# Reshaping a minibinder's interface with a mycobacterial protein

The target was a limonene-1,2-epoxide hydrolase domain-containing protein from Mycobacteriaceae.

Target sequence: MGFAKAWRSREPEEVVRAELSAWSRLNVDEIVSYFADDAVWDNVPLGAVSGHEEIRTAVQGYVDRTTQGNIEIVNLAVAGSVVLTERVDHFVYDGRPIHARVMGAFEVHGDKITAWRDYFDVPNSAS

Starting minibinder, 64 residues: NKKKKRKKKVLVFQTKFFLYIFFTQNGVPVSAEELTKLAEEYVKKDGKKITQEDAEKILKKVLK

Folding the sequences together gives this model.
């Protein structure tokens, strides 16, 4: 059974951890490599991009403004093909430090992320 | 023209994220609907990547 384990698809957790780790290297090709060609990447309060071209362009846009990144996974849970993460995303974005608290949901199929939804607070006029 | 529409969609997506971070760091509450409106209006004007200077102008208008 060890032999069969070595040849099966990466576990969903492995894929997600690898994708998140790639942001510390800020390499667009590496970051994009974990997305399926028809993936949907959704900043749930703000909207989504979908498909290889839109995702690559979005990733490039983030990387162009970012000089340092580190995604801190606080907690992680796996339910079949779904990975849930509680995170603090640490970035230096357009010269300013960001420490964004995010809950993410990932759907993983065939060693690729097919859906990535990030849930985070958006300010509102009720204070 | 499909390529141009895709670039505009992603530019709006990126602009919304920029404004979200900018407003959050300035402690200014603004709804997701308002962020979308601001981002779409900015991109519609001349289709460029948002700058900190332009975001500051937008913030000043929101605070009035």
């Amino acid at each position: 059974m060890g032999f069969a384990k070595a040849w099966r698809s990466r576990e969903p957790e492995e894929v997600v951890r690898a994708e998140l780790s790639a942001w510390s290297r800020l390499n667009v090709d590496e970051i994009v490599s974990y997305f399926a060609d028809d993936a949907v990447w959704d900043n749930v309060p703000l909207g989504a991009v979908s498909g290889h071209e839109e995702i690559r362009t979005a990733v490039q846009g983030y990387v162009d403004r970012t000089t340092q990144g580190n995604i801190e996974i606080v907690n992680l849970a796996v339910a079949g093909s779904v990975v849930l993460t509680e995170r603090v995303d640490h970035f230096v974005y357009d010269g300013r430090p960001i420490h964004a608290r995010v809950m993410g949901a990932f759907e993983v199929h065939g060693d690729k992320i097919t859906a990535w939804r990030d849930y985070f607070d958006v300010p509102n006029s009720a204070s | 023209n499909k390529k141009k529409k895709r670039k505009k969609k992603v530019l709006v997506f990126q602009t919304k994220f920029f404004l979200y971070i900018f407003f959050t760091q300035n402690g200014v509450p603004v709804s997701a609907e308002e962020l979308t409106k601001l981002a779409e209006e900015y991109v519609k004007k001349d289709g460029k990547k948002i700058t900190q200077e332009d975001a500051e102008k937008i913030l000043k208008k929101v605070l009035k």

All structures and binding outcomes described here were computed predictions, not measurements.

The binder's first helix lay across a mixed surface. Its early turns met target Glu54 and Thr57, its middle faced the hydrophobic and aromatic side chains of target Leu46, Val49, Tyr62 and Tyr93, and its far end reached target Arg96 and Ile98. Each variant was compared with the reference, meaning the best design so far, which at the outset was the starting sequence.

## The edges of the site

P29E/V30A/D46N was a poorer predicted binder and was set aside. In the loop after the binder's first helix, Glu29 rested against target Pro123 as proline had, while Ala30, like valine, only grazed the target. Binder position 46, in the second helix, had no stable contact either way. Losing proline's rigidity may have mattered, but the contacts did not explain the loss.

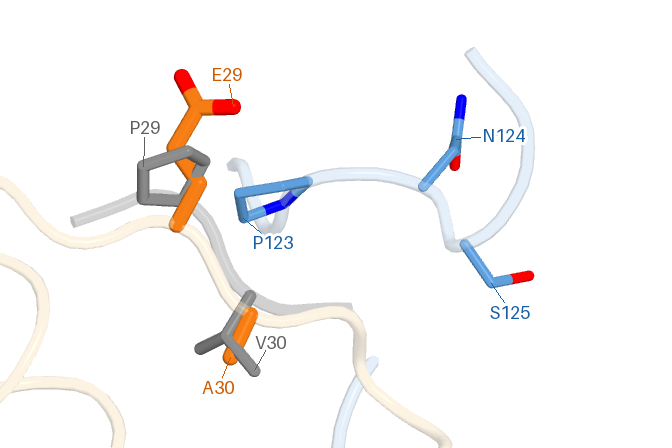
P29E/V30A near target Pro123, Asn124 and Ser125, with old side chains in gray, new ones in orange and target residues in blue. The close-ups each come from a single predicted structure, whose polar contacts are dashed; only those that persist from model to model count as bonds in the text.

F18I/F22R/V30T brought a large predicted loss, and the binder could no longer be placed reliably. In the reference, binder Phe18 lay against target Arg65, Tyr93 and Asp94, while binder Phe22 and Val30 were peripheral. An arginine at 22 could have been repelled by nearby target Arg96, although its effect was not isolated.

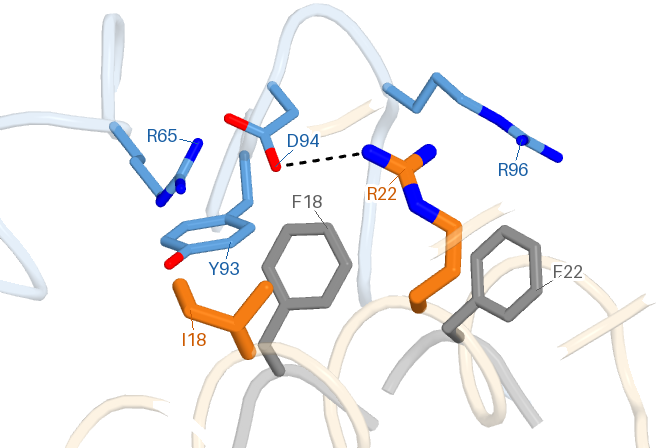
F18I/F22R beside target Arg65, Tyr93, Asp94 and Arg96.

K9R/Q14K/I21V was predicted to weaken binding sharply. Binder Lys9 had formed a salt bridge with target Glu54, Gln14 had hydrogen-bonded to the backbone of target Thr57, and Ile21 had touched target Ile98. The variant's position was uncertain, so the cause was too. Even conservative replacements alter geometry: arginine spreads its charge more widely than lysine, and valine has less reach than isoleucine.

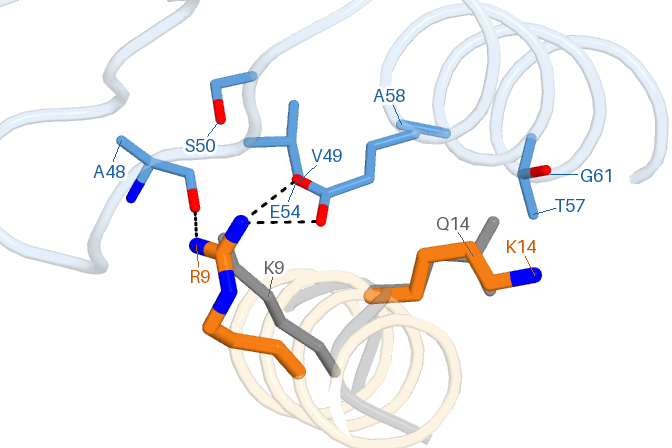
K9R/Q14K with target Ser50, Glu54, Thr57 and Ala58.

## The surface around target Tyr62

With F13M/L35R, predicted binding was about unchanged, and the reference stayed. Binder Phe13 had spanned target Asn43, Gly47, Ala48, Val49, Ala58 and Tyr62, of which methionine kept Val49, Ala58 and Tyr62. Binder Gln14 gained contact with target Gly61 and Tyr62, perhaps compensating, and binder position 35 remained marginal. A flexible hydrophobic side chain thus seemed tolerable at 13.

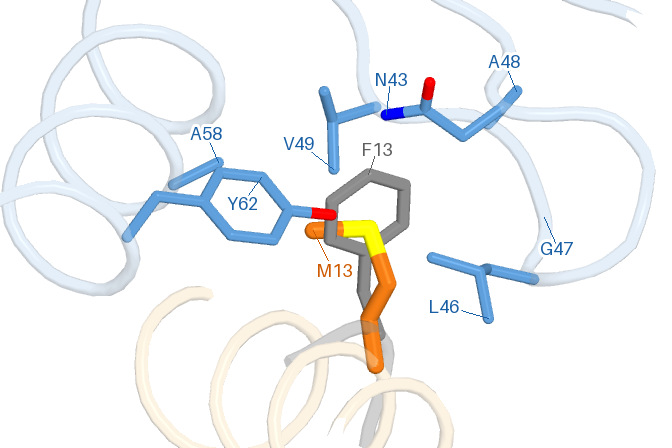
F13M among target Asn43, Val49, Ala58 and Tyr62.

F17R/P29D was a much poorer predicted binder, with no dependable placement. Binder Phe17 had nestled against target Tyr62 and Tyr93, and Pro29 against target Pro123. Stripping water from a charged arginine beside those rings could be costly, though the loop replacement may also have contributed.

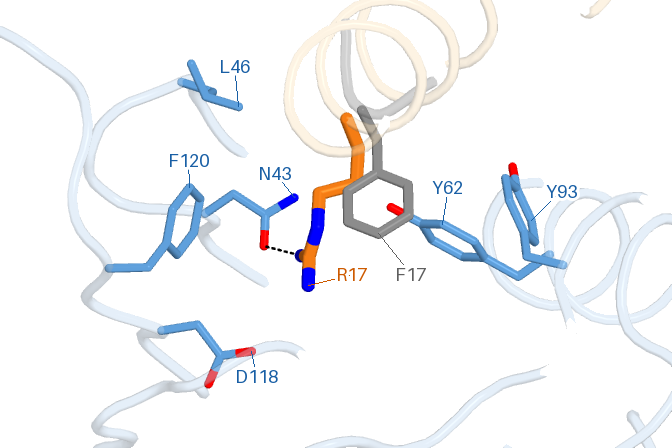
F17R facing target Asn43, Leu46, Tyr62 and Tyr93.

R6K/F17N left predicted binding roughly level and was not adopted. Binder Asn17 gave up contact with target Tyr93 but stayed against target Tyr62, hydrogen-bonding to it and to target Asn43. Binder Lys6 kept arginine's contact with target Glu54 and added a salt bridge to target Glu53. Some packing by binder Lys9, Val10 and Phe13 disappeared, possibly offsetting the new bonds. Position 17 evidently did not have to be aromatic.

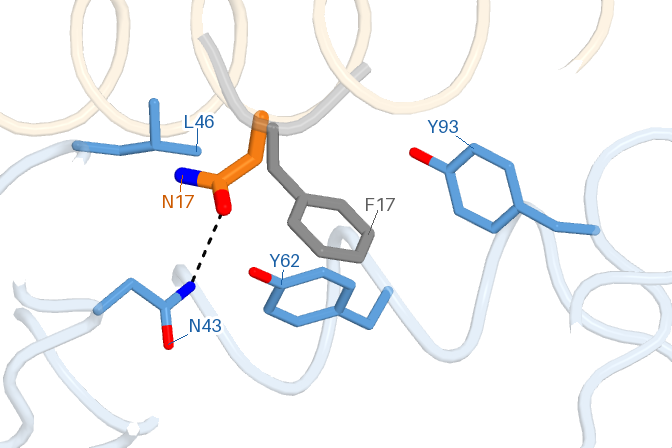
F17N alongside target Asn43, Leu46, Tyr62 and Tyr93.

## The flanks of the first helix and the binder's loops

A large predicted loss followed V10S/F18Q/I50Q. Binder Val10 had sat against target Glu54, Thr57 and Ala58, while binder Phe18 and Ile50 both met target Arg65, the latter through a backbone hydrogen bond. Each replacement exchanged a hydrophobic side chain for a polar one, which may have eroded packing, but there was no trustworthy bound structure to check.

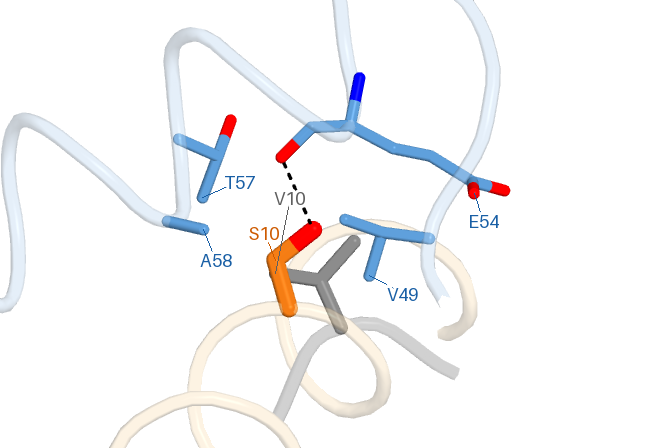
V10S near target Val49, Glu54, Thr57 and Ala58.

Q14V/Q25Y/I50D was predicted to weaken binding greatly, leaving the complex poorly defined. Valine could not supply the side-chain hydrogen bond from binder Gln14 to the backbone of target Thr57. At the helix's far end, binder Gln25 had bonded to target Arg96 and the backbone of target Pro97, an arrangement that a bulky tyrosine might not reproduce. Aspartate also brought a charge to binder loop position 50.

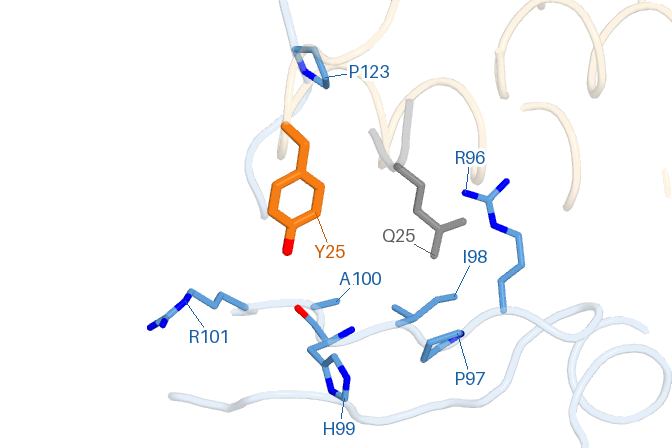
Q25Y, with the variant overlaid on the reference pose, near target Arg96, Pro97 and Ile98.

P29L/V30A/D46N gave a steep predicted loss and no reliable placement. It differed from the milder P29E/V30A/D46N only at binder position 29, so in this background leucine fared worse than glutamate. Although the original proline touched target Pro123, hydrophobicity alone apparently could not stand in for it.

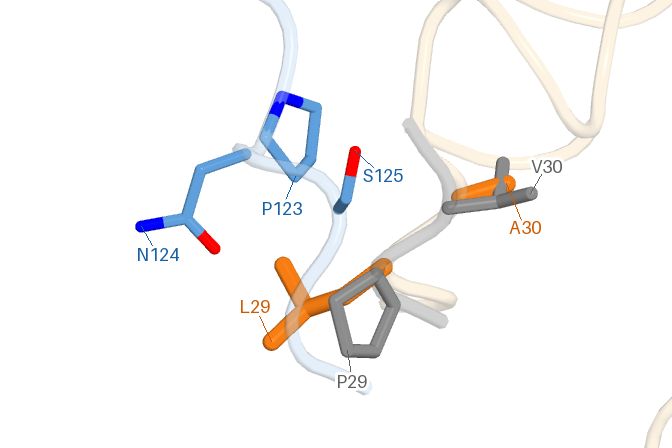
P29L/V30A beside target Pro123, Asn124 and Ser125.

## The patch between target Leu46 and Tyr62

F17M/Y20L/P29F was a far poorer predicted binder, and its orientation was unresolved. Binder Tyr20 had covered target Leu46, Phe120 and Val122 while hydrogen-bonding to the backbone of target Asp121. Leucine offered neither the ring nor the hydroxyl. That was a plausible cost, but it could not be separated from the removal of binder Phe17 and Pro29.

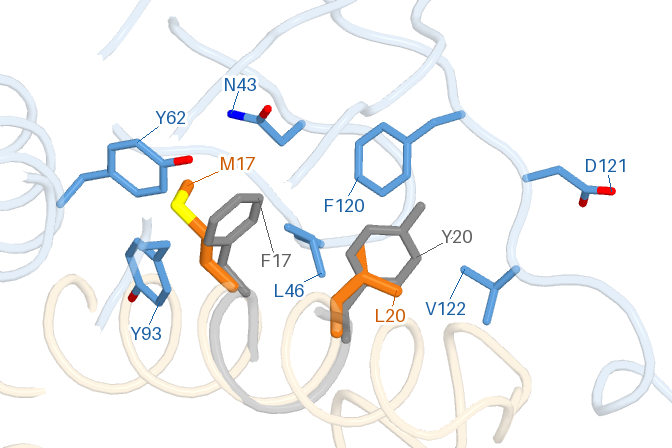
F17M/Y20L with target Leu46, Tyr62, Tyr93, Phe120 and Asp121.

K16A/F17T/V30A was predicted to weaken binding. Binder Ala16 touched target Leu46 but lacked lysine's hydrogen bond to that residue's backbone. Binder Thr17 packed against and bonded to target Tyr62 without reaching target Tyr93, and binder Ala30 gained a main-chain hydrogen bond with target Pro123. The new interactions seemingly did not repay what was lost.

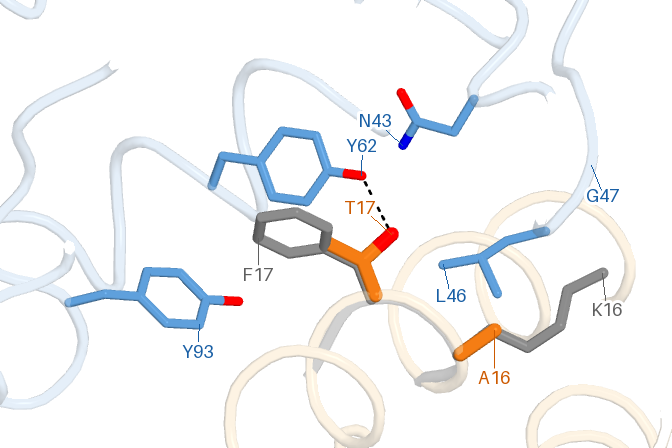
K16A/F17T near target Asn43, Leu46, Gly47 and Tyr62.

For F13Y/K16D, the predicted loss was large, and no convincing complex emerged. Tyrosine added a hydroxyl to binder Phe13's closely surrounded ring, where it may have lacked room or a partner. Aspartate at binder position 16 could not donate lysine's hydrogen bond to the backbone of target Leu46. Either change, or both, could have been responsible.

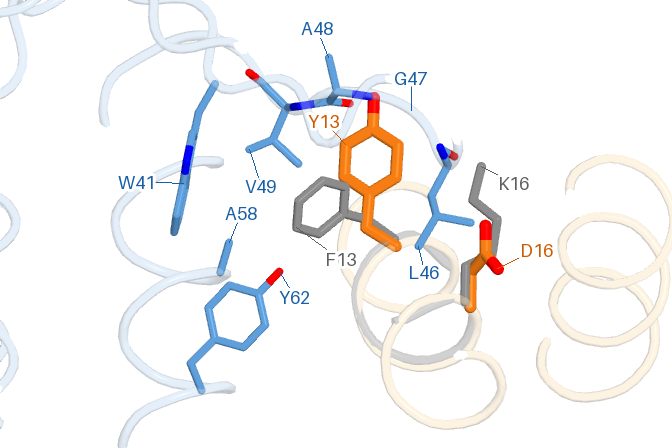
F13Y/K16D, with the variant superimposed on the reference pose, among target Trp41, Leu46, Val49 and Tyr62.

F13D/F17K/A32K was predicted to weaken binding severely, with no settled position on the target. Charges replaced both binder rings that had met target Tyr62, and another arrived at binder Ala32, which had only brushed target Pro45 and Val122. Lost packing and the cost of burying charge were likely contributors.

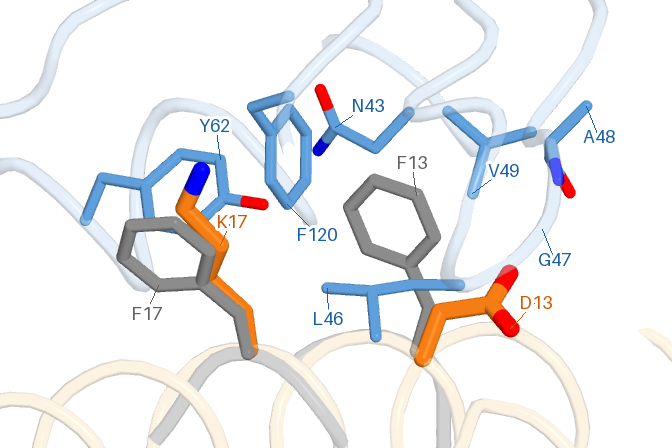
F13D/F17K facing target Asn43, Leu46, Val49 and Tyr62.

F17Q/T36V was predicted to strengthen binding and became the reference. Binder Gln17 left target Tyr93 but kept packing against target Tyr62, and its amide hydrogen-bonded to target Asn43 and Tyr62. In the binder's second helix, Val36 reached target Leu46, whereas threonine had made no lasting contact. Binder Tyr20 switched its hydrogen bond from target Asp121 to Asn124, and binder Thr24 settled against target Ile98.

Asparagine at 17 had made similar bonds in a variant with no net gain. Glutamine's extra length or valine's nonpolar surface might therefore have made the difference, but neither was tested alone.

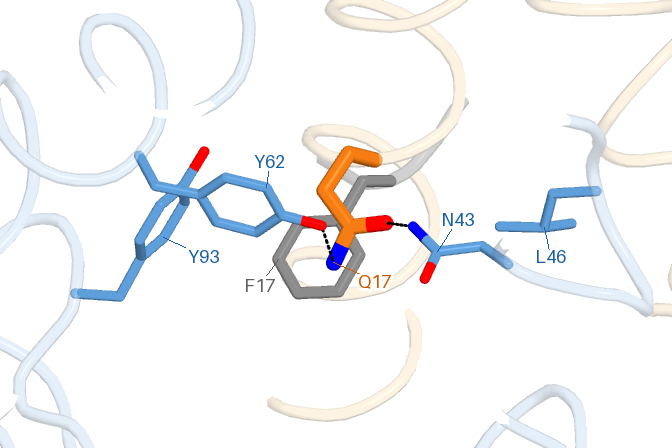
F17Q with target Asn43, Leu46, Tyr62 and Tyr93.

## The rim along target Arg65, Asp94 and Ile98

V10A/Q17F/T24R was a much poorer predicted binder than the new reference. Binder Ala10 retained contact with target Thr57 but lost target Glu54. Restoring Phe17 traded the hydrogen bonds to target Asn43 and Tyr62 for contact with target Tyr93. Binder Thr24 had touched target Ile98 and Asn124, bonding to the latter's backbone, whereas arginine bonded to the backbone of target His99 instead. Binder Tyr20 also let go of target Asn124, suggesting a looser hold on that loop.

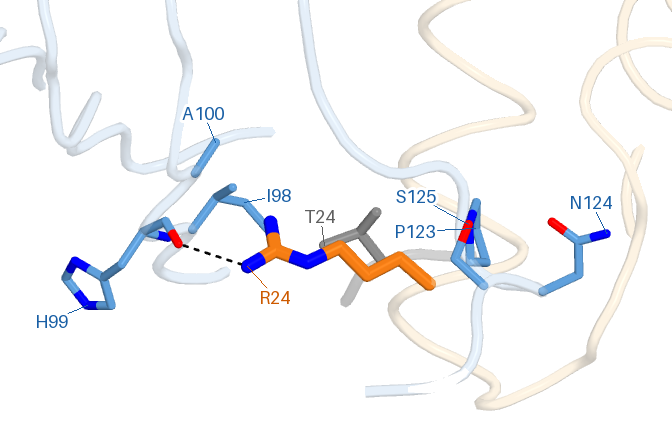
T24R near target Ile98, His99, Pro123 and Asn124.

F18Q/T24W/I50L produced a large predicted loss, and the binder's placement became doubtful. Tryptophan may have been too bulky for binder Thr24's spot by target Ile98 and Asn124, a reading consistent with the arginine variant. However, both binder residues that met target Arg65 changed at the same time.

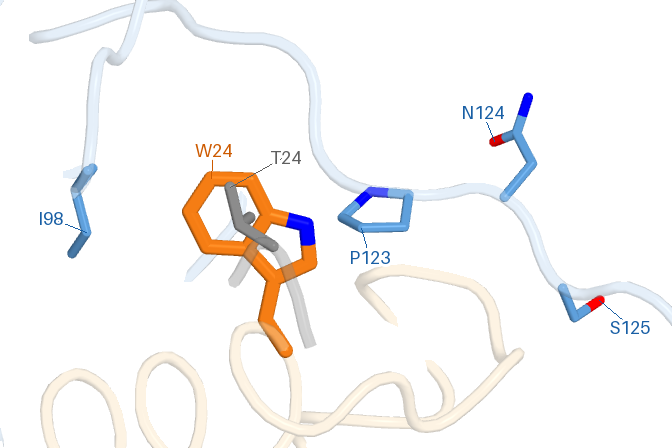
T24W beside target Ile98, Pro123, Asn124 and Ser125.

Q17S/F18A/Q52K produced a predicted gain, and all three replacements were kept. Binder Ser17 preserved the hydrogen bond and packing with target Tyr62, though not the bond to target Asn43. Binder Ala18 only skimmed target Arg65 and Tyr93, so the ring proved dispensable in this setting. In the binder's third helix, Lys52 lay against target Asp94, which glutamine had hardly reached. Their opposite charges may have helped, although no salt bridge was seen.

Elsewhere, binder Phe13 regained target Tyr62, Pro29 met target Ser125, and Val30 formed a main-chain hydrogen bond with target Pro123, while the bonds to target Asn124 disappeared. Smaller side chains may have let the helix settle differently.

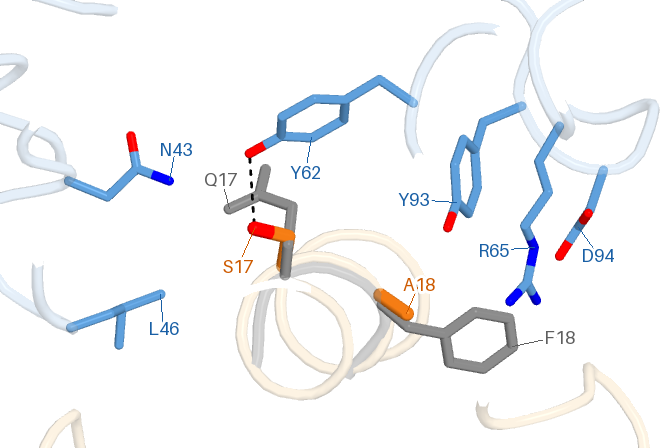
Q17S/F18A among target Asn43, Tyr62, Arg65, Tyr93 and Asp94.

## The whole interface

The best design overall carried F17S/F18A/T36V/Q52K and was a far better predicted binder than the starting design, with a confidently modelled interface.

Final sequence: NKKKKRKKKVLVFQTKSALYIFFTQNGVPVSAEELVKLAEEYVKKDGKKITKEDAEKILKKVLK

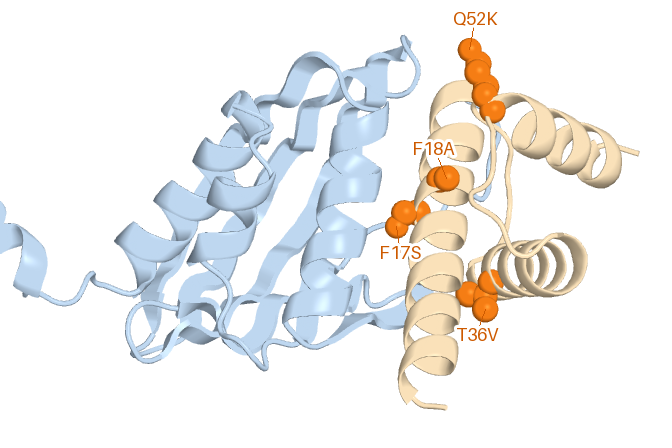
The final complex, with the target in pale blue, the binder in pale orange and the side chains of F17S/F18A/T36V/Q52K as orange spheres.

The predictions favored a first helix that carried most of the interface through close nonpolar packing. Binder Phe13 covered target Val49, Ala58 and Tyr62, with methionine apparently tolerated, while Tyr20 covered target Leu46 and Phe120, and Ile21 met target Tyr62, Tyr93 and Ile98. Compact binder residues Val10 and Thr24 flanked them. Polar anchors came from binder Lys9 at target Glu54 and from binder Gln14, Lys16 and Gln25, which bonded to the target's backbone.

At binder position 17, both predicted gains featured a neutral polar side chain bonded to target Tyr62, although the asparagine and threonine variants showed that this bond did not ensure a gain. The gains also included a hydrophobic Val36 against target Leu46, a small Ala18, and a positive Lys52 by target Asp94.

The predictions disfavored variants with charges at binder positions 13 or 17, bulky residues at 24, replacements of Pro29, or removal of the hydrogen-bonding side chains at 14, 16 and 25. Because replacements always came in groups, these preferences were better supported as combinations than as rules for single residues.